A protein surface that mixes charged side chains with very small ones poses a particular problem of recognition. Its charges are already well served by water, while its glycines and alanines offer a partner little to grip. The site considered here, on a MarR family transcriptional regulator from Actinomycetes, is such a surface, assembled from helices, strands and the loops between them.

The target sequence, which may be one domain of the protein, is: MTVIDPLPTTTRRRRSPDPSLASDVRIAVNRLSRTLRAQKADTTVSDAQFSALALLHREGAMTLADLSRHEGVTPPSMTKTVTALIDRGLLTKDDHGDDRRKVLLCPTADGDGLVVETRQRRDGWLTPRLAALTPAERKTLTAATDILRRLAAQ

The starting design is a 66-residue minibinder that presents two helices to the site: MTEKEKRALRVSRSKIWQIERTKRKLKKEIEKGGSEEAIRRLIRDIKLLKKYMVIPVYEALFGDPD

Predicted complex (target, then binder):
């Protein structure tokens, strides 16, 4: 057996992506994402409840039908989520607009606050950990972030 | 109009309406001699609603601050 392939593989020739890279990227991204999601301002709010609330915070008021479509869930499932958010004082029904018969859902002040505070907690967890990296590591991570955005947009 | 600007307008309209509704609640609470706690809560809500209206406009005009 000769070691013919290591030289071409270890020199300047570009080779196929290492199969372990895909696994390593998937595991690392999933683990970091899970850790960030654990940084909640209110742990009693379910992931489904927070997802709907965050969407309304970002996109503005919409009907239950629109919210169900954006979240990819059935209207009965979304009704349960919305009812829980209203009962908690995080969401309200908004009867303004051109047609008073259309009920729009929007965050309350507390609902907006929960979304903003959760984002701040997640960034607050990450910031000191980024500061503990070397300057070279932060530069590499910045470049990797651009690559990750491109992968996610495909 | 861009999608970011459209979102900012939707959010702004909803917050303006919520502010006006909350101002009406505040007026009624004062007229009925409501508790200081209830009145303070309504004033707080108006302040927060104004704050959250500004954040989406900033994002629409300048992109995500992140």

All structures and binding outcomes described here are computed, not measured. Every replacement is made in the binder, and each mutant is built on, and compared with, the best design so far.

The first mutant combines Arg41Lys and Pro56Val in the second helix, where neither original residue keeps a steady hold on the target. Modelled in the complex, it is seemingly a much stronger binder. Val56 rests against target His57, which also gains a hydrogen bond from binder Glu59. Lys41 finds no lasting partner, and binder Arg44 loses its salt bridge to target Asp110. Valine restores the backbone NH that proline lacks and may steady the helix, although the two replacements cannot be judged separately. Both are carried forward.

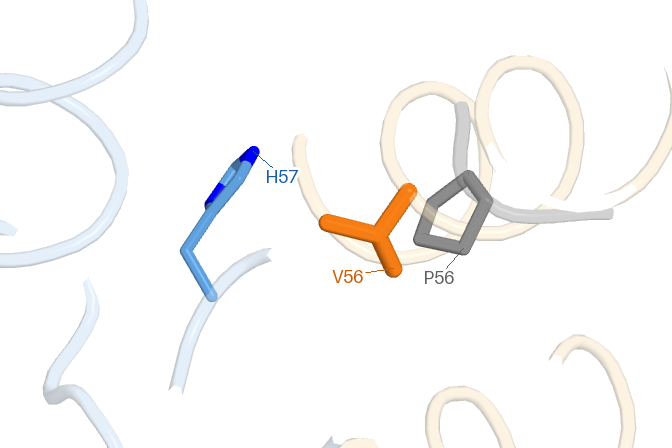
Pro56Val beside target His57, with the old side chain in gray, the new one in orange and the target in blue. Throughout, dashed lines are the polar contacts of just the one model drawn; the discussion ignores those that don't recur across predictions.

Gln18Glu, in the first helix, replaces an amide that touches target Cys106 and hydrogen bonds to the backbone of Pro107. The replacement is predicted to stabilize the complex. Glu18 lies against target Thr108 instead. Binder Lys15 and Arg21 lose hydrogen bonds, but binder Ser14 now meets target Gly60 and bonds to the backbone of Ala61, while binder Lys41 pairs with target Asp110. A carboxylate cannot donate a hydrogen bond as the amide does, and releasing that tether may let the helix settle more favorably. This mutant becomes the best design so far.

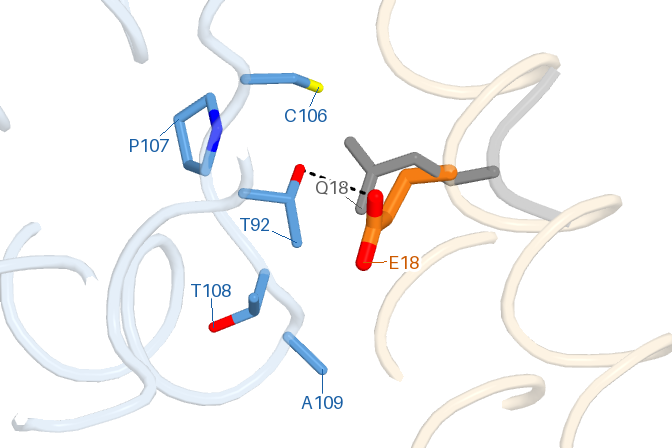
Gln18Glu with target Thr92, Cys106, Pro107, Thr108 and Ala109.

Lys15Phe puts an aromatic ring in place of a first-helix lysine that forms a salt bridge with target Asp112. The computed verdict is greatly reduced binding. The mutant cannot be placed reliably on the target, so its contacts are unknown. Plausibly, the aspartate loses its counterion and faces a bulky nonpolar group instead. Lys15 stays.

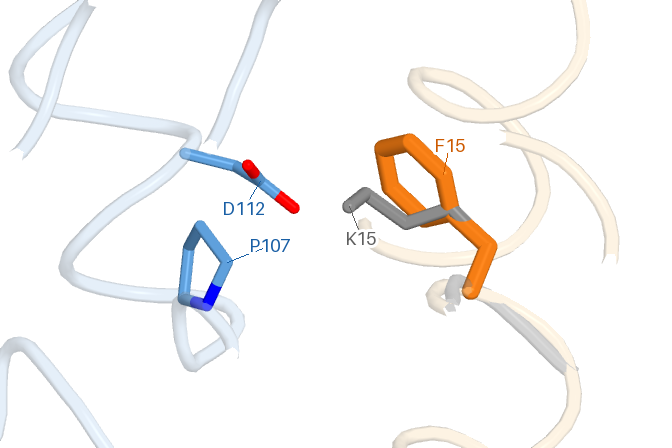
Lys15Phe, laid onto the earlier design's pose, with target Pro107 and Asp112.

Ser14Tyr and Trp17Arg come together in the first helix. The serine touches target Gly60 and Ala61, bonding to the latter's backbone, and the tryptophan lies against target Asp94. In the model, this mutant appears to be a weaker binder. Tyr14 keeps touching the loop and reaches target Leu104 but lacks the hydrogen bond, while Arg17 forms a salt bridge with Asp94. Binder Arg7, Arg10 and Glu18 all lose contacts, suggesting that the helix shifts at a cost the new ion pair does not repay. Neither replacement is kept.

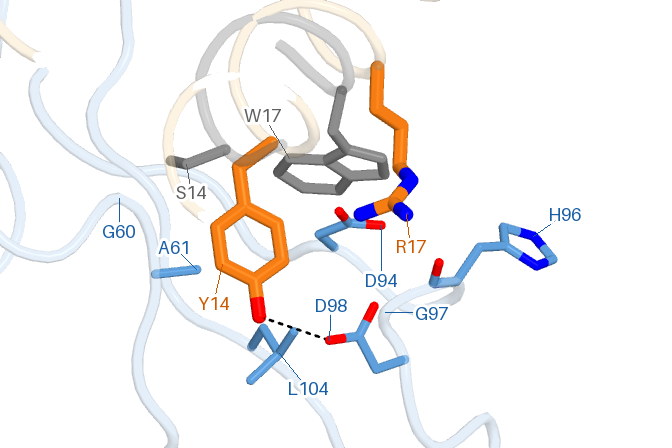
Ser14Tyr and Trp17Arg with target residues including Gly60, Ala61, Asp94 and Leu104.

Arg10Tyr alters a first-helix residue that holds target Glu59 through both a salt bridge and a backbone hydrogen bond. It leaves the predicted stability of the complex about the same. Tyr10 covers target Gly60 and Ala61 and bonds to the Ala61 backbone. Binder Arg7 loses its packing against target Glu59, and binder Asp66 pairs with target Arg58. One set of interactions apparently compensates for the other, and the design retains Arg10.

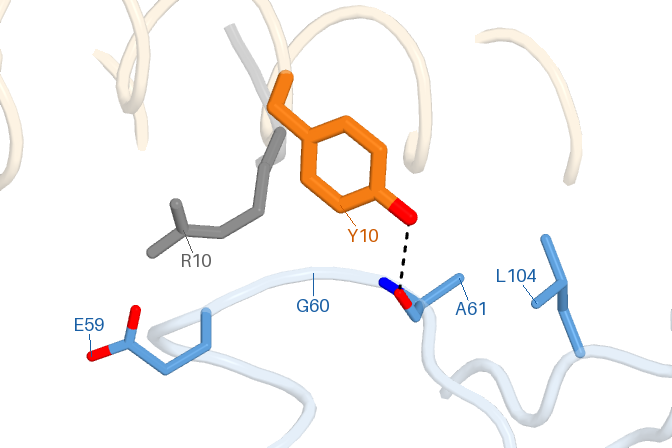
Arg10Tyr with target Glu59, Gly60, Ala61 and Leu104.

Ser14Gly removes the small hydroxyl side chain that sits against the target's Gly60 and Ala61 loop. The prediction is sharply reduced binding. Gly14 only grazes target Cys106, and its contacts with the loop, including the hydrogen bond, are gone. That loss probably adds to the cost of holding a flexible glycine in a helix. The serine remains.

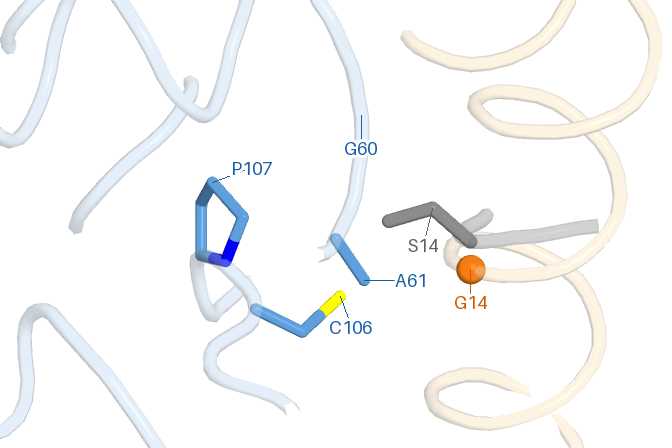
Ser14Gly with target Gly60, Ala61, Cys106 and Pro107.

Asp64Phe lies in the binder's terminal loop, where the aspartate forms a salt bridge with target Arg149. The modelled mutant seems no different as a binder. Phe64 makes no persistent contact, while binder Asp66 pairs with target Arg58. An ion pair on a mobile tail may be worth little, or may be easily exchanged for another. The replacement is not adopted.

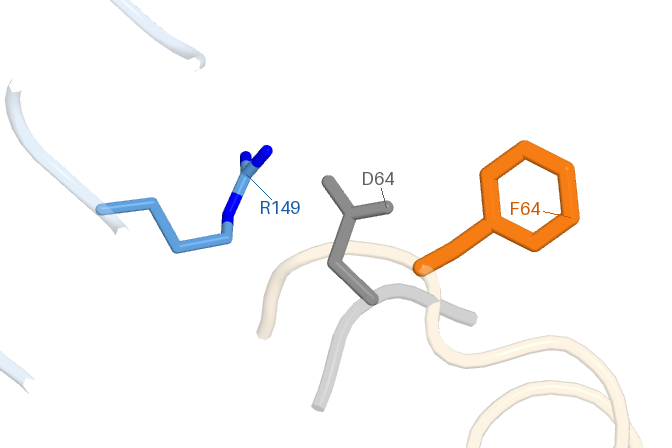
Asp64Phe with target Arg149.

Asp45Asn neutralizes a second-helix residue that touches target Ala109 and sits near the like charge of target Asp110. It is computed to destabilize the complex. Asn45 still touches Ala109, and binder Asp66 again pairs with target Arg58. Relief of repulsion would ordinarily help, so these contacts do not explain the result. Asp45 is retained.

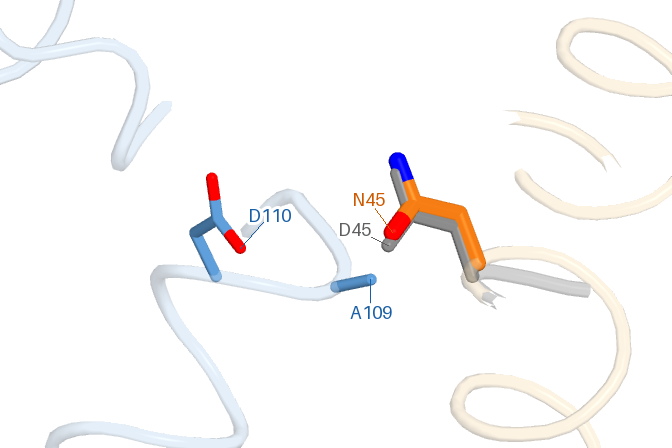
Asp45Asn with target Ala109 and Asp110.

Val11Asn and Val56His exchange a valine in each helix for a polar residue. Val11 leans on target Glu59, and Val56 on target His57. The verdict on the pair is much weaker predicted binding. Asn11 bonds to the backbone of target His57 and touches Gly60, His56 scarcely reaches target His57, and binder Ser14 parts from Gly60. Polar groups may repay the loss of their water poorly where compact nonpolar ones fitted, though either replacement could be responsible. Both valines stay.

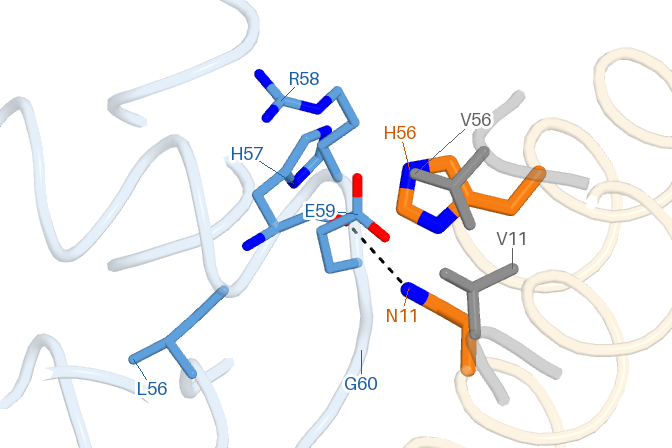
Val11Asn and Val56His with target residues Leu56 through Gly60.

Arg7Pro and Glu18Gln change two first-helix residues, an arginine paired with target Glu59 and the glutamate beside target Thr108. Modelled with the target, this mutant is seemingly a far weaker binder. Pro7 touches target Glu59 without the salt bridge, and Gln18 returns to target Cys106 and the Pro107 backbone. Binder Lys15, Arg44 and Leu48 recover their starting contacts, while binder Val11 loses its partner and Ser14 its backbone hydrogen bond. The interface seems to revert to its earlier arrangement, and proline may also disturb the helix. The pair is set aside.

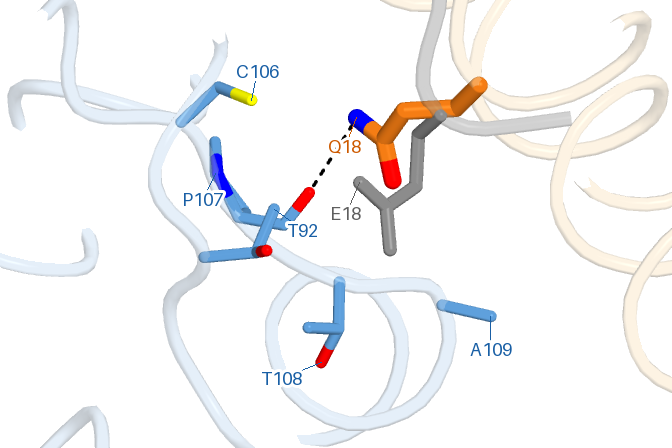
Glu18Gln with target Thr92, Cys106, Pro107, Thr108 and Ala109.

Glu18Trp places a large indole at the position that touches target Thr108. The expected effect is a strongly destabilized complex. Trp18 spreads over target Thr92, Asp94 and Cys106, but binder Ser14 loses target Gly60, binder Arg21 loses Thr92, and the salt bridge from binder Lys41 to target Asp110 breaks. The ring probably gains its own contacts by displacing others in both helices. Glu18 is kept.

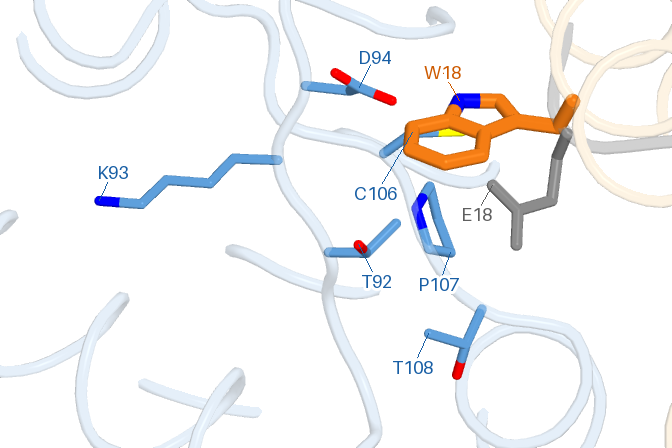
Glu18Trp with target residues including Thr92, Asp94, Cys106 and Thr108.

Leu49Val shortens a second-helix side chain that rests on target Ala109. The calculation points to greatly reduced binding. Val49 only brushes the alanine. Although some contacts appear elsewhere, binder Asp45, Lys41 and Ser14 lose theirs with target Ala109, Asp110 and Gly60, respectively. Because alanine projects so little, the binder presumably has to supply the reach, and valine also favors a helix less than leucine does. Leu49 remains.

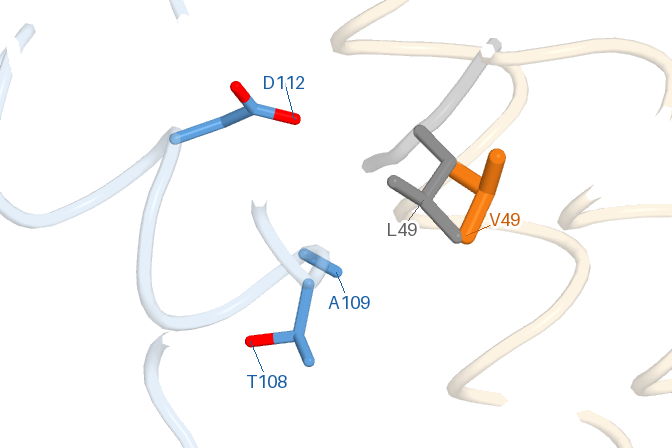
Leu49Val with target Thr108, Ala109 and Asp112.

Tyr52Leu replaces a second-helix ring that lies across Ala109, Asp112, Gly113 and Val116 on a target helix. The mutant is modelled as a much weaker binder. Leu52 keeps only the contact with Asp112. Glycine leaves a shallow hollow on a helix face, which a broad, flat ring can probably cover far better than a shorter, branched chain. The tyrosine stays.

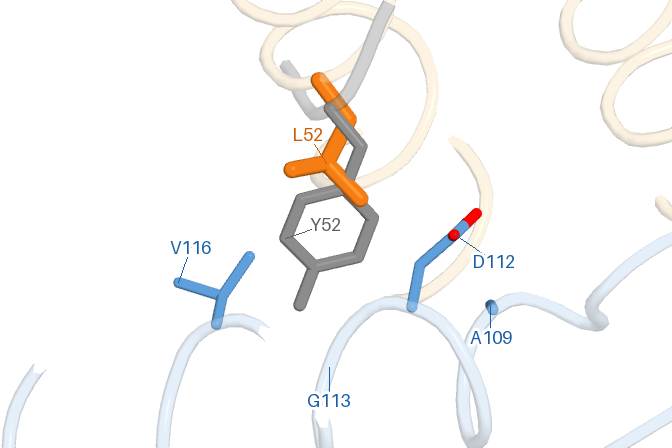
Tyr52Leu with target Ala109, Asp112, Gly113 and Val116.

Asp64Tyr revisits the loop aspartate that pairs with target Arg149. The computed stability of the complex is essentially unchanged. Tyr64 lies against the arginine, and binder Asp66 forms a salt bridge with target Arg58. Since aspartate, phenylalanine and tyrosine fare alike despite their different contacts, this position seems to contribute little. The design keeps Asp64.

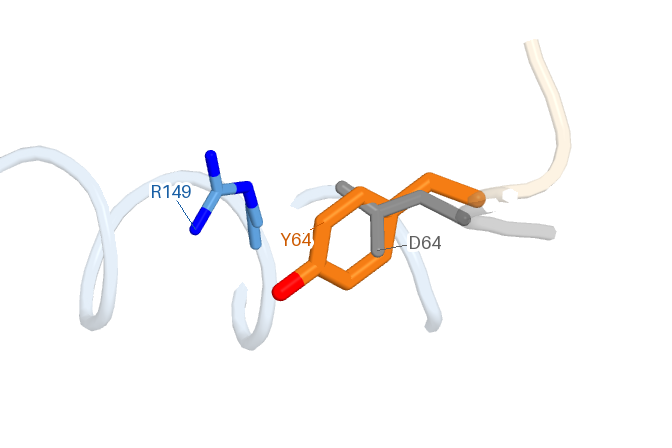
Asp64Tyr with target Arg149.

Val11Tyr and Asp45Trp introduce an aromatic residue into each helix, at positions that touch target Glu59 and Ala109, respectively. The predicted verdict is severely reduced binding. No dependable arrangement of the complex emerges, so new contacts cannot be assigned. Crowding at closely fitted positions is a reasonable guess, but the share of each ring is unknown. Neither is carried forward.

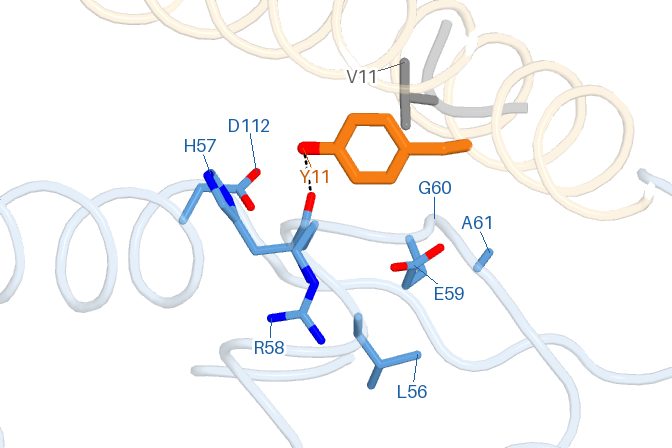
Val11Tyr with target residues Leu56 through Ala61, and Asp112.

Arg21Tyr and Lys41His replace a first-helix arginine that touches target Thr92 and the second-helix lysine paired with target Asp110. In the modelled complex, this mutant looks like a weaker binder. Neither new ring engages the target steadily. Binder Arg44 takes over Asp110, and binder Leu48 and Pro65 gain contacts, but binder Ser14 and Glu18 lose target Gly60 and Thr108. Long, flexible cations may reach these partners more easily than rings do, although their separate roles are unresolved. Both original residues stay.

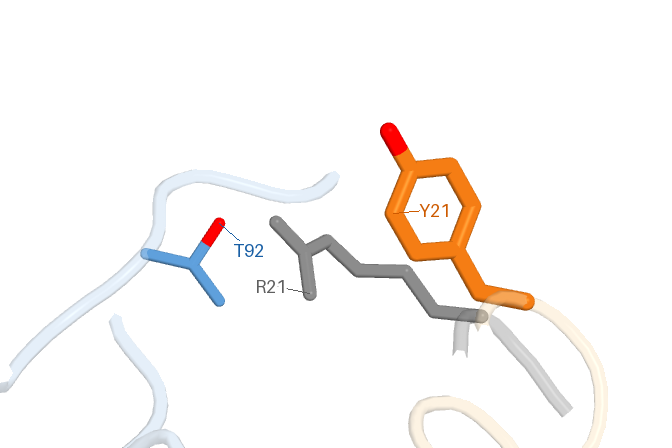
Arg21Tyr with target Thr92.

Val11Ile adds a single carbon to the first-helix side chain resting on target Glu59. The replacement is predicted to destabilize the complex. Ile11 touches target Arg58 as well as Glu59, while binder Glu18 comes near the like charge of target Asp94. The extra bulk may nudge the helix into a less favorable position, so that wider contact need not mean a better fit. Val11 is retained.

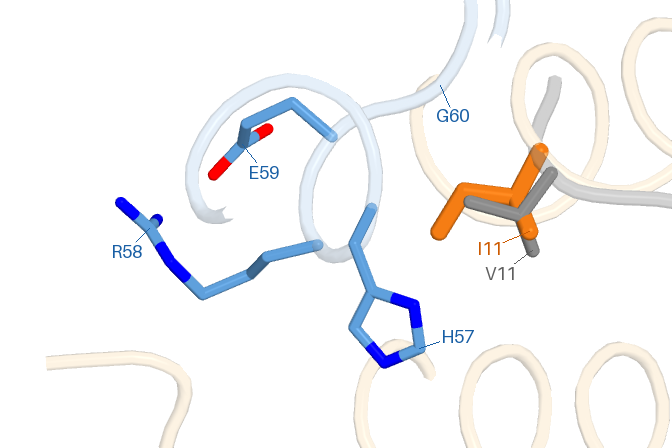
Val11Ile with target His57, Arg58, Glu59 and Gly60.

Glu18Asn and Val56Ser put smaller, neutral polar residues at the positions touching target Thr108 and His57. The computed verdict is much poorer binding. Asn18 meets target Cys106 and bonds to the Pro107 backbone, as glutamine does, and Ser56 hydrogen bonds to His57. Binder Arg7 loses its salt bridge to target Glu59. The amide may again draw the first helix into a less favorable register, and serine gives up nonpolar surface, but the effects are not separated. Neither replacement is kept.

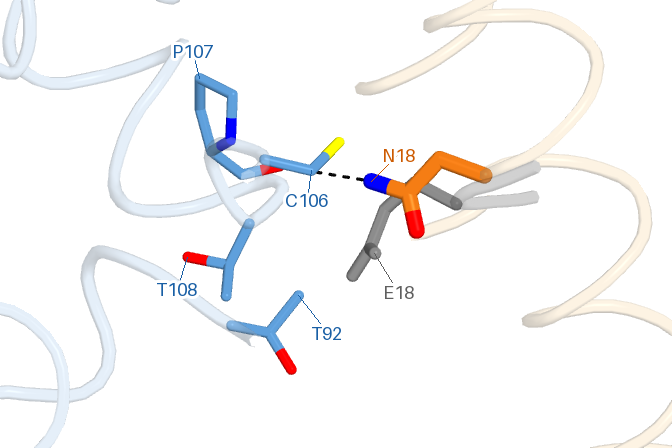
Glu18Asn with target Thr92, Cys106, Pro107 and Thr108.

The best design overall is therefore the second mutant, which carries Gln18Glu, Arg41Lys and Pro56Val. It is predicted to bind far better than the starting design, and its interface is modelled with confidence.

Its sequence is: MTEKEKRALRVSRSKIWEIERTKRKLKKEIEKGGSEEAIRKLIRDIKLLKKYMVIVVYEALFGDPD

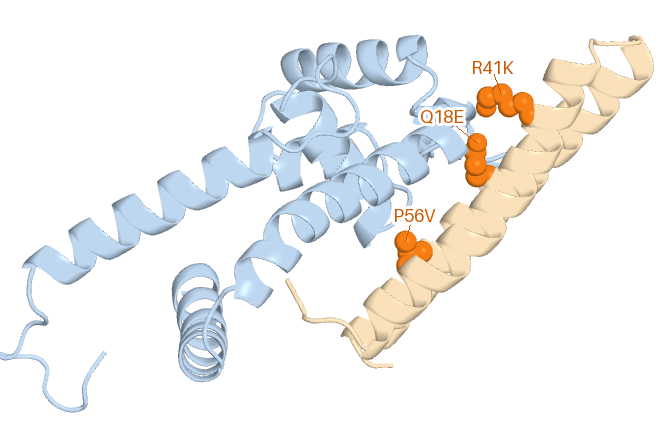
The whole final complex, with the target in pale blue, the binder in pale orange and the side chains that differ from the start as orange spheres.

The predictions favor a binder whose side chains match the low relief of this site. On the second helix, that means a broad ring, Tyr52, over the target surface around Gly113, and the full reach of Leu49 toward target Ala109. A compact nonpolar residue, Val56, appears to suit target His57, though it is only ever changed alongside another position. On the first helix, they favor the small, hydrogen-bonding Ser14 against the target's Gly60 and Ala61 loop, Val11 beside target Glu59, and Glu18 against target Thr108 in preference to an amide or a large ring directed toward Cys106.

The favored design also meets the target's acids with cations. Binder Lys15 opposite target Asp112 has the clearest support, while the evidence for binder Arg7 at target Glu59 and binder Lys41 at target Asp110 comes only from paired replacements. Binder position 10 accepts tyrosine, and position 64 either aromatic residue tried, without predicted gain. The predictions argue against trimming binder positions 14, 49 or 52, enlarging 11 or 18, and exchanging Asp45 for asparagine merely because it lies near another acid. More generally, they disfavor a new local contact that comes at the expense of the fit along the two helices.